# Reading the interface between a minibinder and a DUF985 protein

The target is a bacterial DUF985 domain-containing protein.

Target sequence: MNTDARRWIERLQLAPHPEGGYYREIYHSPRYLCDPATIAAYGGARRSATSIYFLLPQGDVSRLHRLRSDELWYFHYGRPLIVHLFHADGRYEARELGLPDAPGREPQVLVPAGTIFGAELIPGEGAAFALVGCMVTPGFDFQDFELVSREEVAPRFPDQKDVIARLT

Starting binder sequence: SNYVMEEEDVEAYKKEFYEEHPELAEKLGEGQVERLVLADLILKQQGLSTDEEIDEAVDVKEAKDQVKLVRKIENGDEDAIDEFLQ

Backbone model:
């Protein structure tokens, strides 16, 4: 692992994430949503929001996964990323996350609830890692987290076999 | 509001659970105790006391099963405790 990436992981007290990369929860709402719609959709109460630091070092990826909630990715520092979205309706979309220093690159990307997605650093220049914020609403719970296998996603997205292979 | 629970109330119920069921709480761990307490608070908040009421009110099968299981645990059903830990 790159020395600067390791230093940031240590200073921010980040731990490995099952999707890849490193994270730490920095906020969870003191309020739990327990309305009937939330109970029906999640099988229980959820905090109204959670937020993490997420660090992706060079040589690692955010593997394909999905949640039951919306997730916003906020660029903080480092190399730009591609967030790969595999929508339920069969559309594939690639979003560049970073400083707005190139066409189509935005510092914030929304991943809608239920969307299969992953991320990787854009190859080439810059730091050997990226640091982002990830906010989830209703809040993150591992009960909602699912890694998605190549076998599930590849038949539905035949034009993205190379992306899928890198993120599975 | 009936649709929002505050963290301080959830923490108070967790503390009460540890005091009343110390051996079970230790076996479950904090995360599972929180699941139990949240499910119990939902039962109380929505007035769900029978399996029929739970079946009508809760859409997700896993959530139905979880809520019914919590009620059994509160009544001291040891088979329900073993099932919950799976």
């Amino acid at each position: 692992m790159n020395t600067d990436a390791r230093r940031w992981i240590e200073r921010l007290q980040l731990a490995p994430h099952p999707e890849g990369g490193y994270y730490r929860e920095i906020y969870h709402s003191p309020r739990y949503l327990c309305d009937p719609a939330t109970i029906a959709a999640y099988g229980g109460a959820r905090r109204s929001a959670t937020s993490i630091y997420f660090l992706l070092p060079q040589g690692d990826v955010s593997r394909l996964h999905r949640l039951r909630s919306d997730e916003l990715w906020y660029f903080h520092y480092g190399r730009p990323l591609i967030v790969h979205l595999f929508h339920a309706d069969g559309r594939y979309e690639a979003r560049e996350l970073g400083l707005p220093d190139a066409p189509g690159r935005e510092p914030q990307v929304l991943v809608p609830a239920g969307t299969i997605f992953g991320a990787e650093l854009i190859p080439g220049e810059g730091a050997a890692f990226a640091l982002v914020g990830c906010m989830v609403t209703p809040g993150f719970d591992f009960q909602d987290f699912e890694l998605v296998s190549r076998e599930e996603v590849a038949p539905r997205f035949p034009d993205q076999k190379d992306v899928i292979a890198r993120l599975t | 509001s009936n649709y929002v629970m505050e963290e301080e109330d959830v923490e108070a119920y967790k503390k009460e659970f540890y005091e009343e069921h110390p051996e079970l709480a230790e076996k479950l761990g904090e995360g599972q105790v929180e699941r139990l307490v949240l499910a119990d608070l939902i039962l109380k908040q929505q007035g769900l006391s029978t399996d029929e009421e739970i079946d009508e009110a809760v859409d997700v099968k896993e959530a139905k099963d979880q809520v019914k299981l919590v009620r059994k645990i509160e009544n001291g059903d040891e088979d329900a405790i073993d099932e919950f830990l799976q």

Every structure and binding outcome discussed here is computed, and none is measured.

## The binder's strand and its flanks

Q: The starting design is our first baseline. What happens when it takes the edits Y3→W, M5→A and V10→W?

A: The variant is a poorer predicted binder. In the baseline, Y3 and M5 form backbone hydrogen bonds along the target's Y32 to D35 stretch, while M5 and V10 rest against target Y32. The variant cannot be placed reliably on the target, so its contacts offer no explanation.

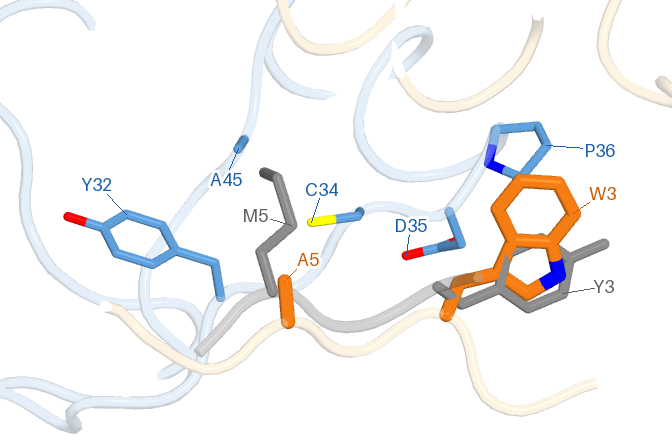
Y3→W and M5→A near target Y32, C34, D35 and P36, with old side chains gray, new ones orange and target residues blue. In every panel, a dashed line is a polar contact in that particular model; the description keeps to bonds found in a majority of the models.

Q: What about M5→W in the binder's strand, with L38→R in its third helix?

A: This pair is predicted to be deleterious. Both original side chains lie against target Y32. No dependable complex emerges, so we can only infer that added bulk or charge may suit this aromatic patch badly.

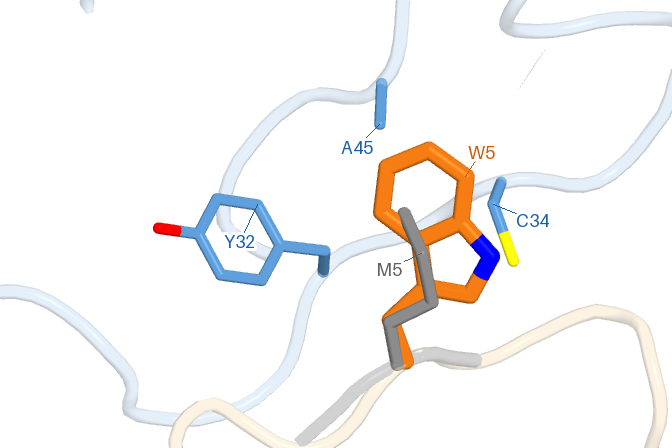
M5→W beside target Y32, C34 and A45.

Q: Suppose the side chains flanking the strand shrink, through Y3→A and E7→D?

A: We get a poorer predicted binder, and the starting design remains the baseline. Y3 normally covers target D35 and P36, and E7 forms a salt bridge with target R47. Losing the ring or shortening the acid could weaken these contacts, but the new placement is too uncertain to tell.

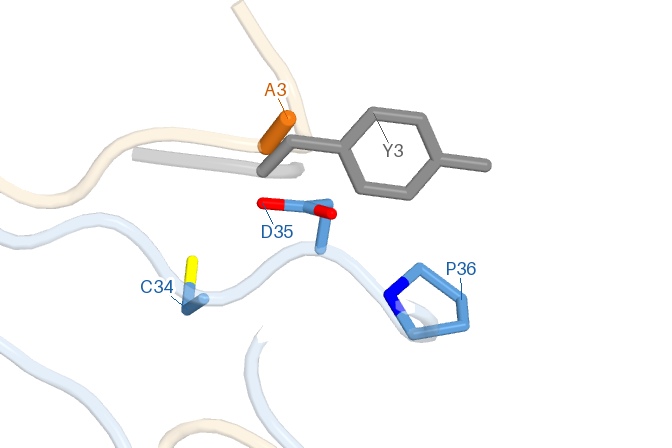
Y3→A beside target C34, D35 and P36.

## Around the target's C34

Q: How does the design respond to M5→I in the strand and A57→Y in the fourth helix?

A: It becomes a far better predicted binder and the new baseline. I5 keeps the backbone hydrogen bond to target Y32 and the contact with C34, though it no longer packs against Y32. Where A57 had no lasting contact, Y57 hydrogen-bonds to the target's C34 backbone and lies against P36 and I39. Binder I42 and D59 lose contact with target G44 and A40, respectively.

Tyrosine plausibly adds an anchor, while isoleucine, branched close to the backbone, tends to favor strands. Either or both could account for the gain.

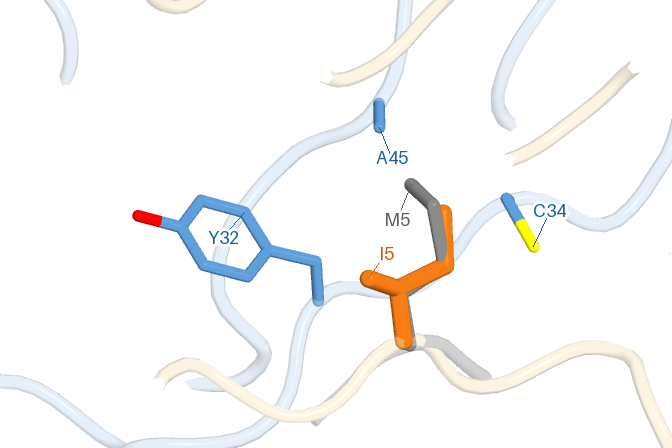
M5→I beside target Y32, C34 and A45.

Q: What follows from Y57→A, together with Q32→K in the third helix?

A: The combination is predicted to be deleterious. A57 gives up the tyrosine's hold on target C34, P36 and I39, although binder R35 gains a hydrogen bond to target Q143. Binder position 32 has no persistent contact before or after, making the missing tyrosine the likelier cause.

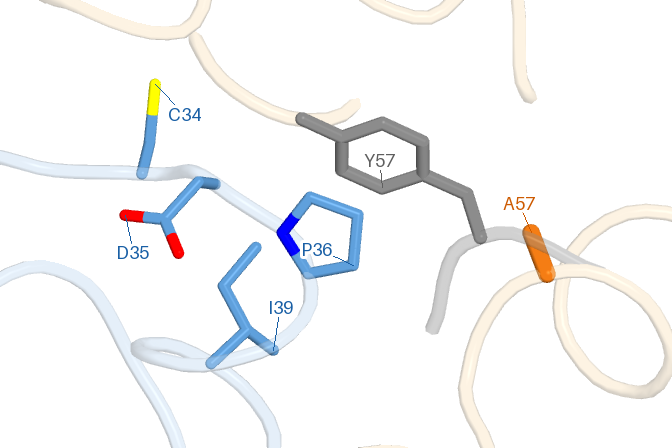
Y57→A near target C34, D35, P36 and I39.

Q: And if two hydrophobic residues grow, V4→I in the strand and V58→F in a loop?

A: The result is a better predicted binder, and both edits join the baseline. I4 leans on target R31 as valine did, and F58, like V58, only grazes target I39. These unchanged contacts do not explain the gain.

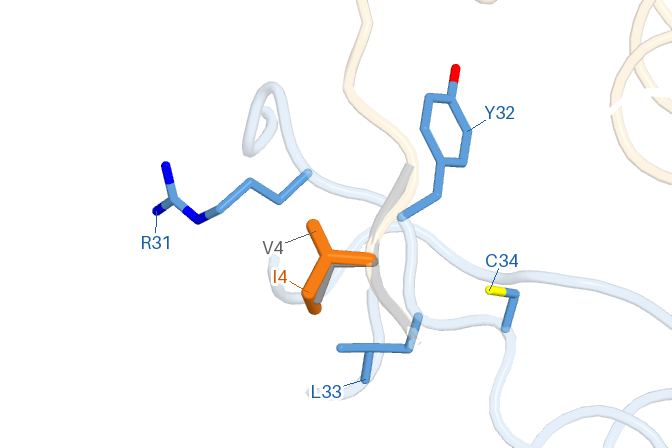
V4→I alongside target R31, Y32, L33 and C34.

Q: What do E6→W in the strand and I42→N in the third helix do?

A: Together they are predicted to be deleterious. W6 settles against target P30 and R31, which glutamate only brushed. N42 keeps isoleucine's contact with target C34 and adds a hydrogen bond to its backbone. However, binder E34 loses its bond to target Y32. That loss, or the cost of taking a polar amide out of water, may outweigh the additions.

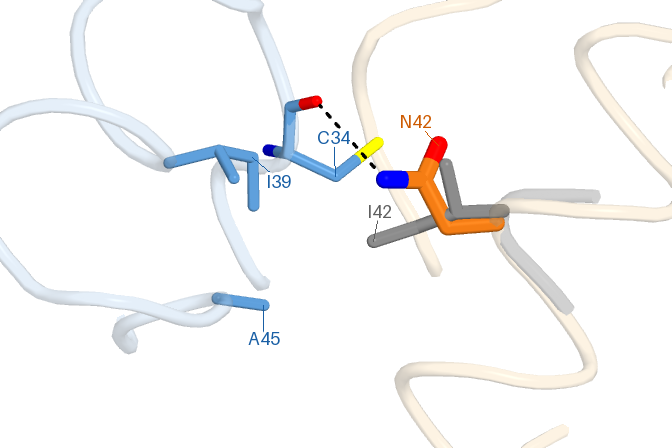
I42→N among target C34, I39 and A45.

## The target's Y32 and its neighbors

Q: How do V10→I in the first helix and Q45→V in the third compare with the baseline?

A: They give a far poorer predicted binder. I10 still meets target Y32, while V45 loses glutamine's faint contact with target C34. Elsewhere, binder E7 loses a hydrogen bond to target H28, and binder E62 leaves target G43. These scattered losses suggest that the binder shifts on the surface.

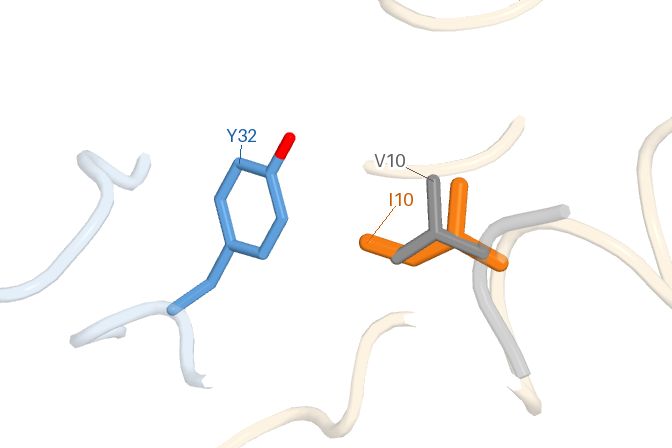
V10→I next to target Y32.

Q: What would you expect from I4→V, E34→D in the third helix and E62→K in the fifth?

A: The set is predicted to be strongly deleterious. V4 still touches target R31, but D34 loses glutamate's hydrogen bond and packing with target Y32, perhaps because it is too short. K62 gives up a salt bridge to target R68 and contact with G43. Binder R35 and L38 also stop packing against target Q143 and A45, respectively.

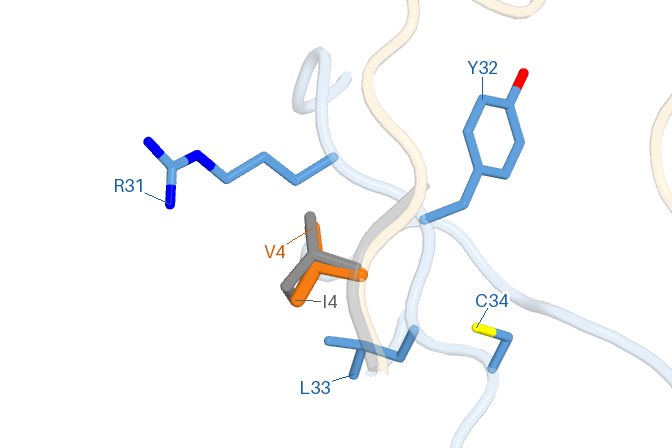
I4→V alongside target R31, Y32, L33 and C34.

Q: Where do Y3→R, just before the strand, and R35→Q, in the third helix, take the design?

A: To a much poorer predicted binder. R3 retains the backbone hydrogen bond to target C34, but packs only against D35, where tyrosine spanned C34 through P36. Q35 merely skims target Q143, to which arginine was hydrogen-bonded, and binder E62 leaves target G43. Both the flat ring and arginine's long reach may matter.

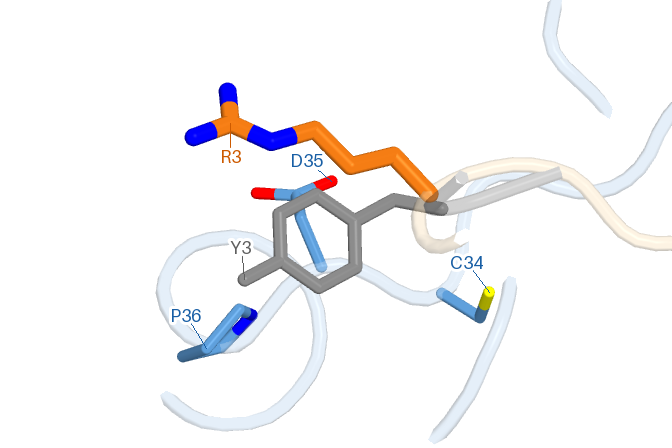
Y3→R beside target C34, D35 and P36.

Q: What if adjacent strand residues change, with I5→T and E6→D?

A: The prediction is strongly deleterious. In the baseline, I5 pairs its backbone with target Y32 and touches C34, while E6 hardly reaches target P30 and R31. The variant has no trustworthy placement. Threonine is less hydrophobic than isoleucine and aspartate is a poor strand former, so weakened pairing is one possible reason.

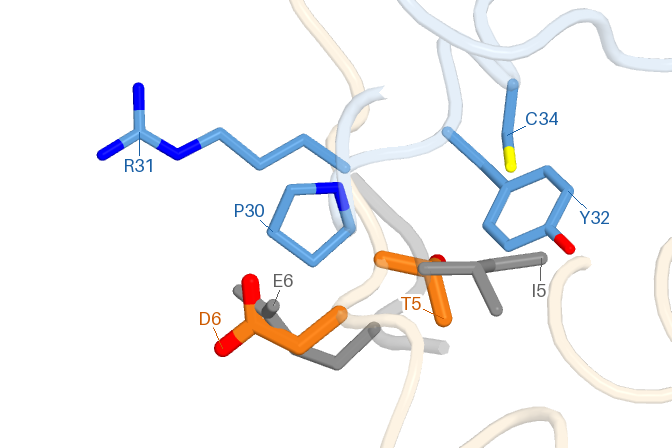
I5→T and E6→D along target P30, R31, Y32 and C34.

## The target's I39 to A45 stretch and Q143

Q: How does the binder fare with Y57→N and, in the fifth helix, A63→H?

A: It is a far poorer predicted binder. N57 loses tyrosine's bond to the target's C34 backbone and its contact with P36. Target G43 loses both binder positions 62 and 63, although binder I42 gains contact with target I39. Asparagine may be too short for its site, and histidine too large for the close approach that alanine allows.

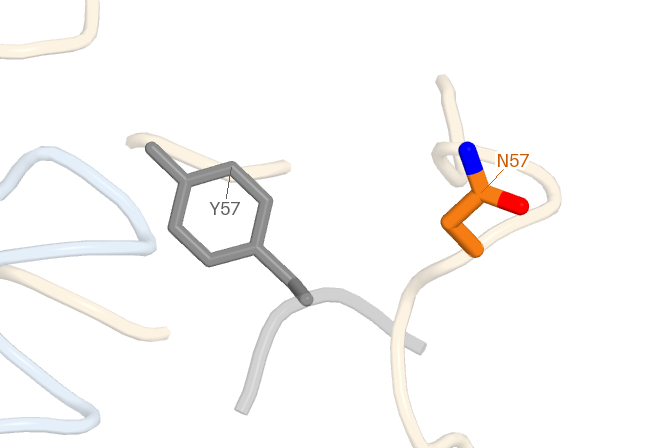
Y57→N, with the previous binder superimposed on the variant's pose.

Q: What comes of Y13→E in the first helix, D59→T in a loop and K72→A in the fifth helix?

A: These edits are predicted to be beneficial, and all three enter the baseline. Positions 13 and 72 make no lasting target contact in either form, and T59 gains only a glancing touch on target A40. Meanwhile, binder Y57 regains contact with target I39, and binder E62 hydrogen-bonds to target Q143. The benefit may be indirect, arising from how the helices settle.

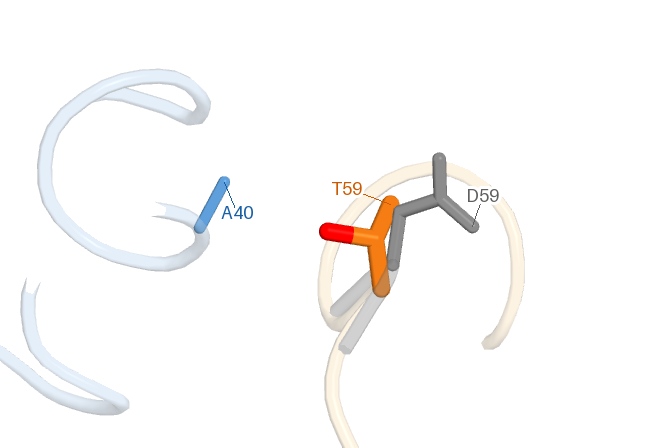
D59→T near target A40.

Q: What happens when two charges reverse, through E34→R and E62→K?

A: The pair is predicted to be roughly neutral, so the baseline stands. R34 preserves the hydrogen bond to target Y32, and K62 keeps both the contact with target G43 and the bond to Q143. The new positive charges sit near target R47 and R46, respectively, and binder E7 loses its bond to target H28. In this setting, reach and hydrogen bonding may count for more than the sign of the charge.

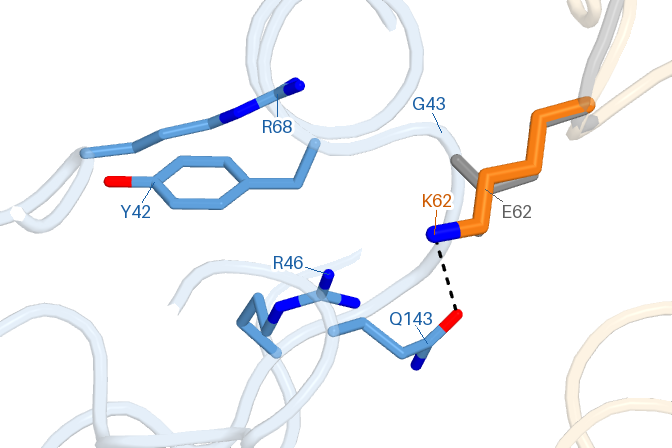
E62→K among target G43, R46, R68 and Q143.

Q: How about I5→M in the strand, combined with A63→Q?

A: A far poorer predicted binder results. M5 keeps the backbone bond to target Y32 but loses C34. Q63 extends alanine's contact with target G43 to I39 and G44, and bonds to the G43 backbone. Binder F58 also gains contact with target I39, yet binder E34 loses its bond to target Y32 and binder E62 leaves G43. The new contacts may displace more useful ones.

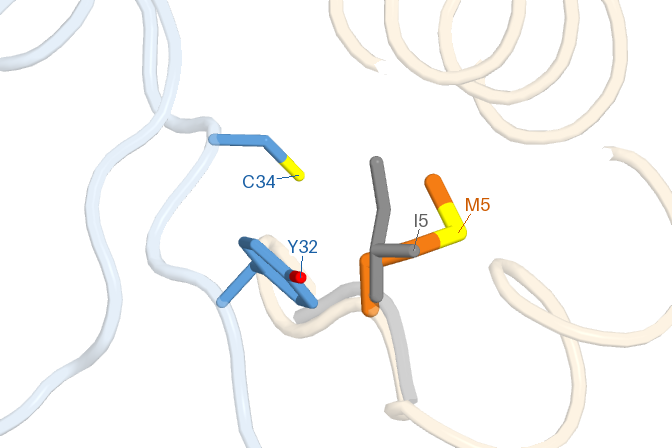
I5→M beside target Y32 and C34.

Q: And when A63→Q is paired with L38→W in the third helix?

A: This too is predicted to be strongly deleterious. W38 keeps leucine's contacts with target Y32 and A45 and adds G44, while Q63 repeats its wider contacts. Binder R35, Y57 and E62 lose their packing against target Q143, I39 and G43, respectively. Extra bulk may prop the surfaces apart. Q63 is a shared suspect, though it is never tested alone.

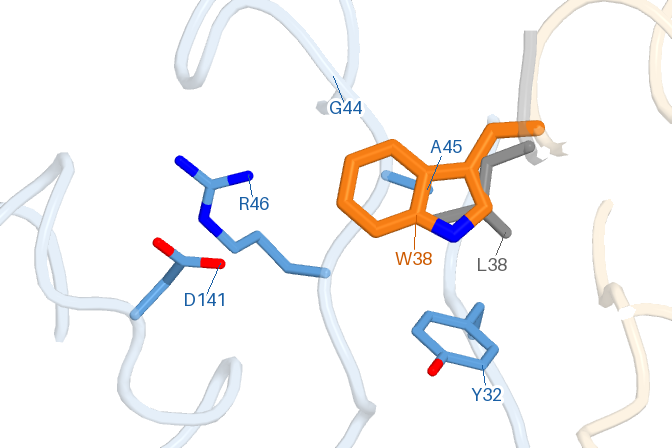
L38→W among target Y32, G44, A45 and R46.

Q: What is the effect of Y3→W, L38→V and E62→G together?

A: They make a poorer predicted binder. W3 keeps its backbone bond to target C34 and covers D35 and P36, but no longer packs against C34. V38 loses target Y32 and scarcely reaches A45. G62 loses the bond to target Q143 and only brushes G43. Thinner contact at any of these sites could contribute.

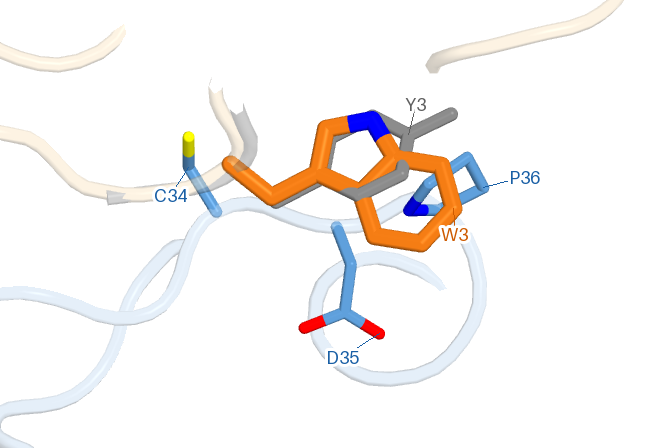
Y3→W beside target C34, D35 and P36.

Q: What do two tyrosines do, F58→Y in the loop and E62→Y in the fifth helix?

A: They are predicted to be deleterious, leaving the baseline unchanged. Y58 rests against target I39 more fully than phenylalanine did. Y62 retains the contact with target G43 and the hydrogen bond to Q143, and also packs against Q143. Nothing in these contacts accounts for the decline.

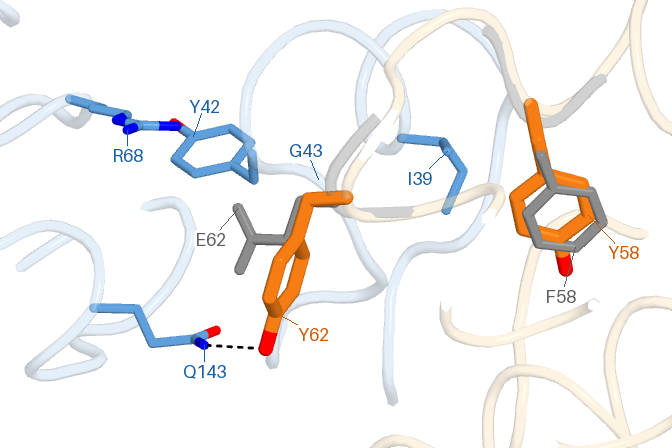
F58→Y and E62→Y near target I39, Y42, G43 and Q143.

## The whole interface

The best design overall carries V4→I, M5→I, Y13→E, A57→Y, V58→F, D59→T and K72→A. It is a far better predicted binder than the start, with a confidently modelled interface.

Final binder sequence: SNYIIEEEDVEAEKKEFYEEHPELAEKLGEGQVERLVLADLILKQQGLSTDEEIDEYFTVKEAKDQVKLVRAIENGDEDAIDEFLQ

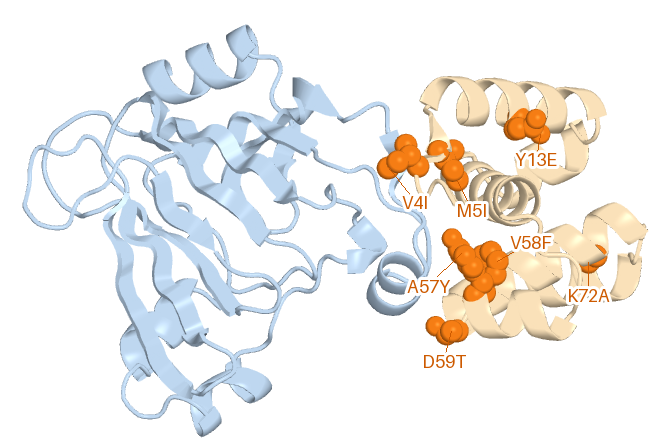
The final complex, with the target pale blue, the binder pale orange and side chains that differ from the start shown as orange spheres.

What does this target want from a binder? Because every variant combines edits, preferences at single positions remain inferences.

The predictions favor a binder strand and flanking residues that hydrogen-bond, backbone to backbone, with target P30, Y32 and C34. Along that segment they favor tyrosine at 3, isoleucine at 4 and 5, and a glutamate at 7 that reaches target H28 and R47. Around target Y32 and C34, they favor the moderately sized hydrophobic binder residues V10, L38 and I42, plus a long hydrogen-bonding side chain at 34.

Farther along, the predictions favor tyrosine at binder position 57, bonding to the target's C34 backbone while covering P36 and I39. Binder R35 and a long polar residue at 62 reach target Q143, and a small alanine at 63 fits against target G43.

The predictions discourage shortening binder positions 34, 38 or 57, enlarging 10, 38 or 63, and putting polar side chains at 5 or 42. Several poorer predicted binders gain contacts while losing established ones, so judge each new contact by what happens to the rest of the interface.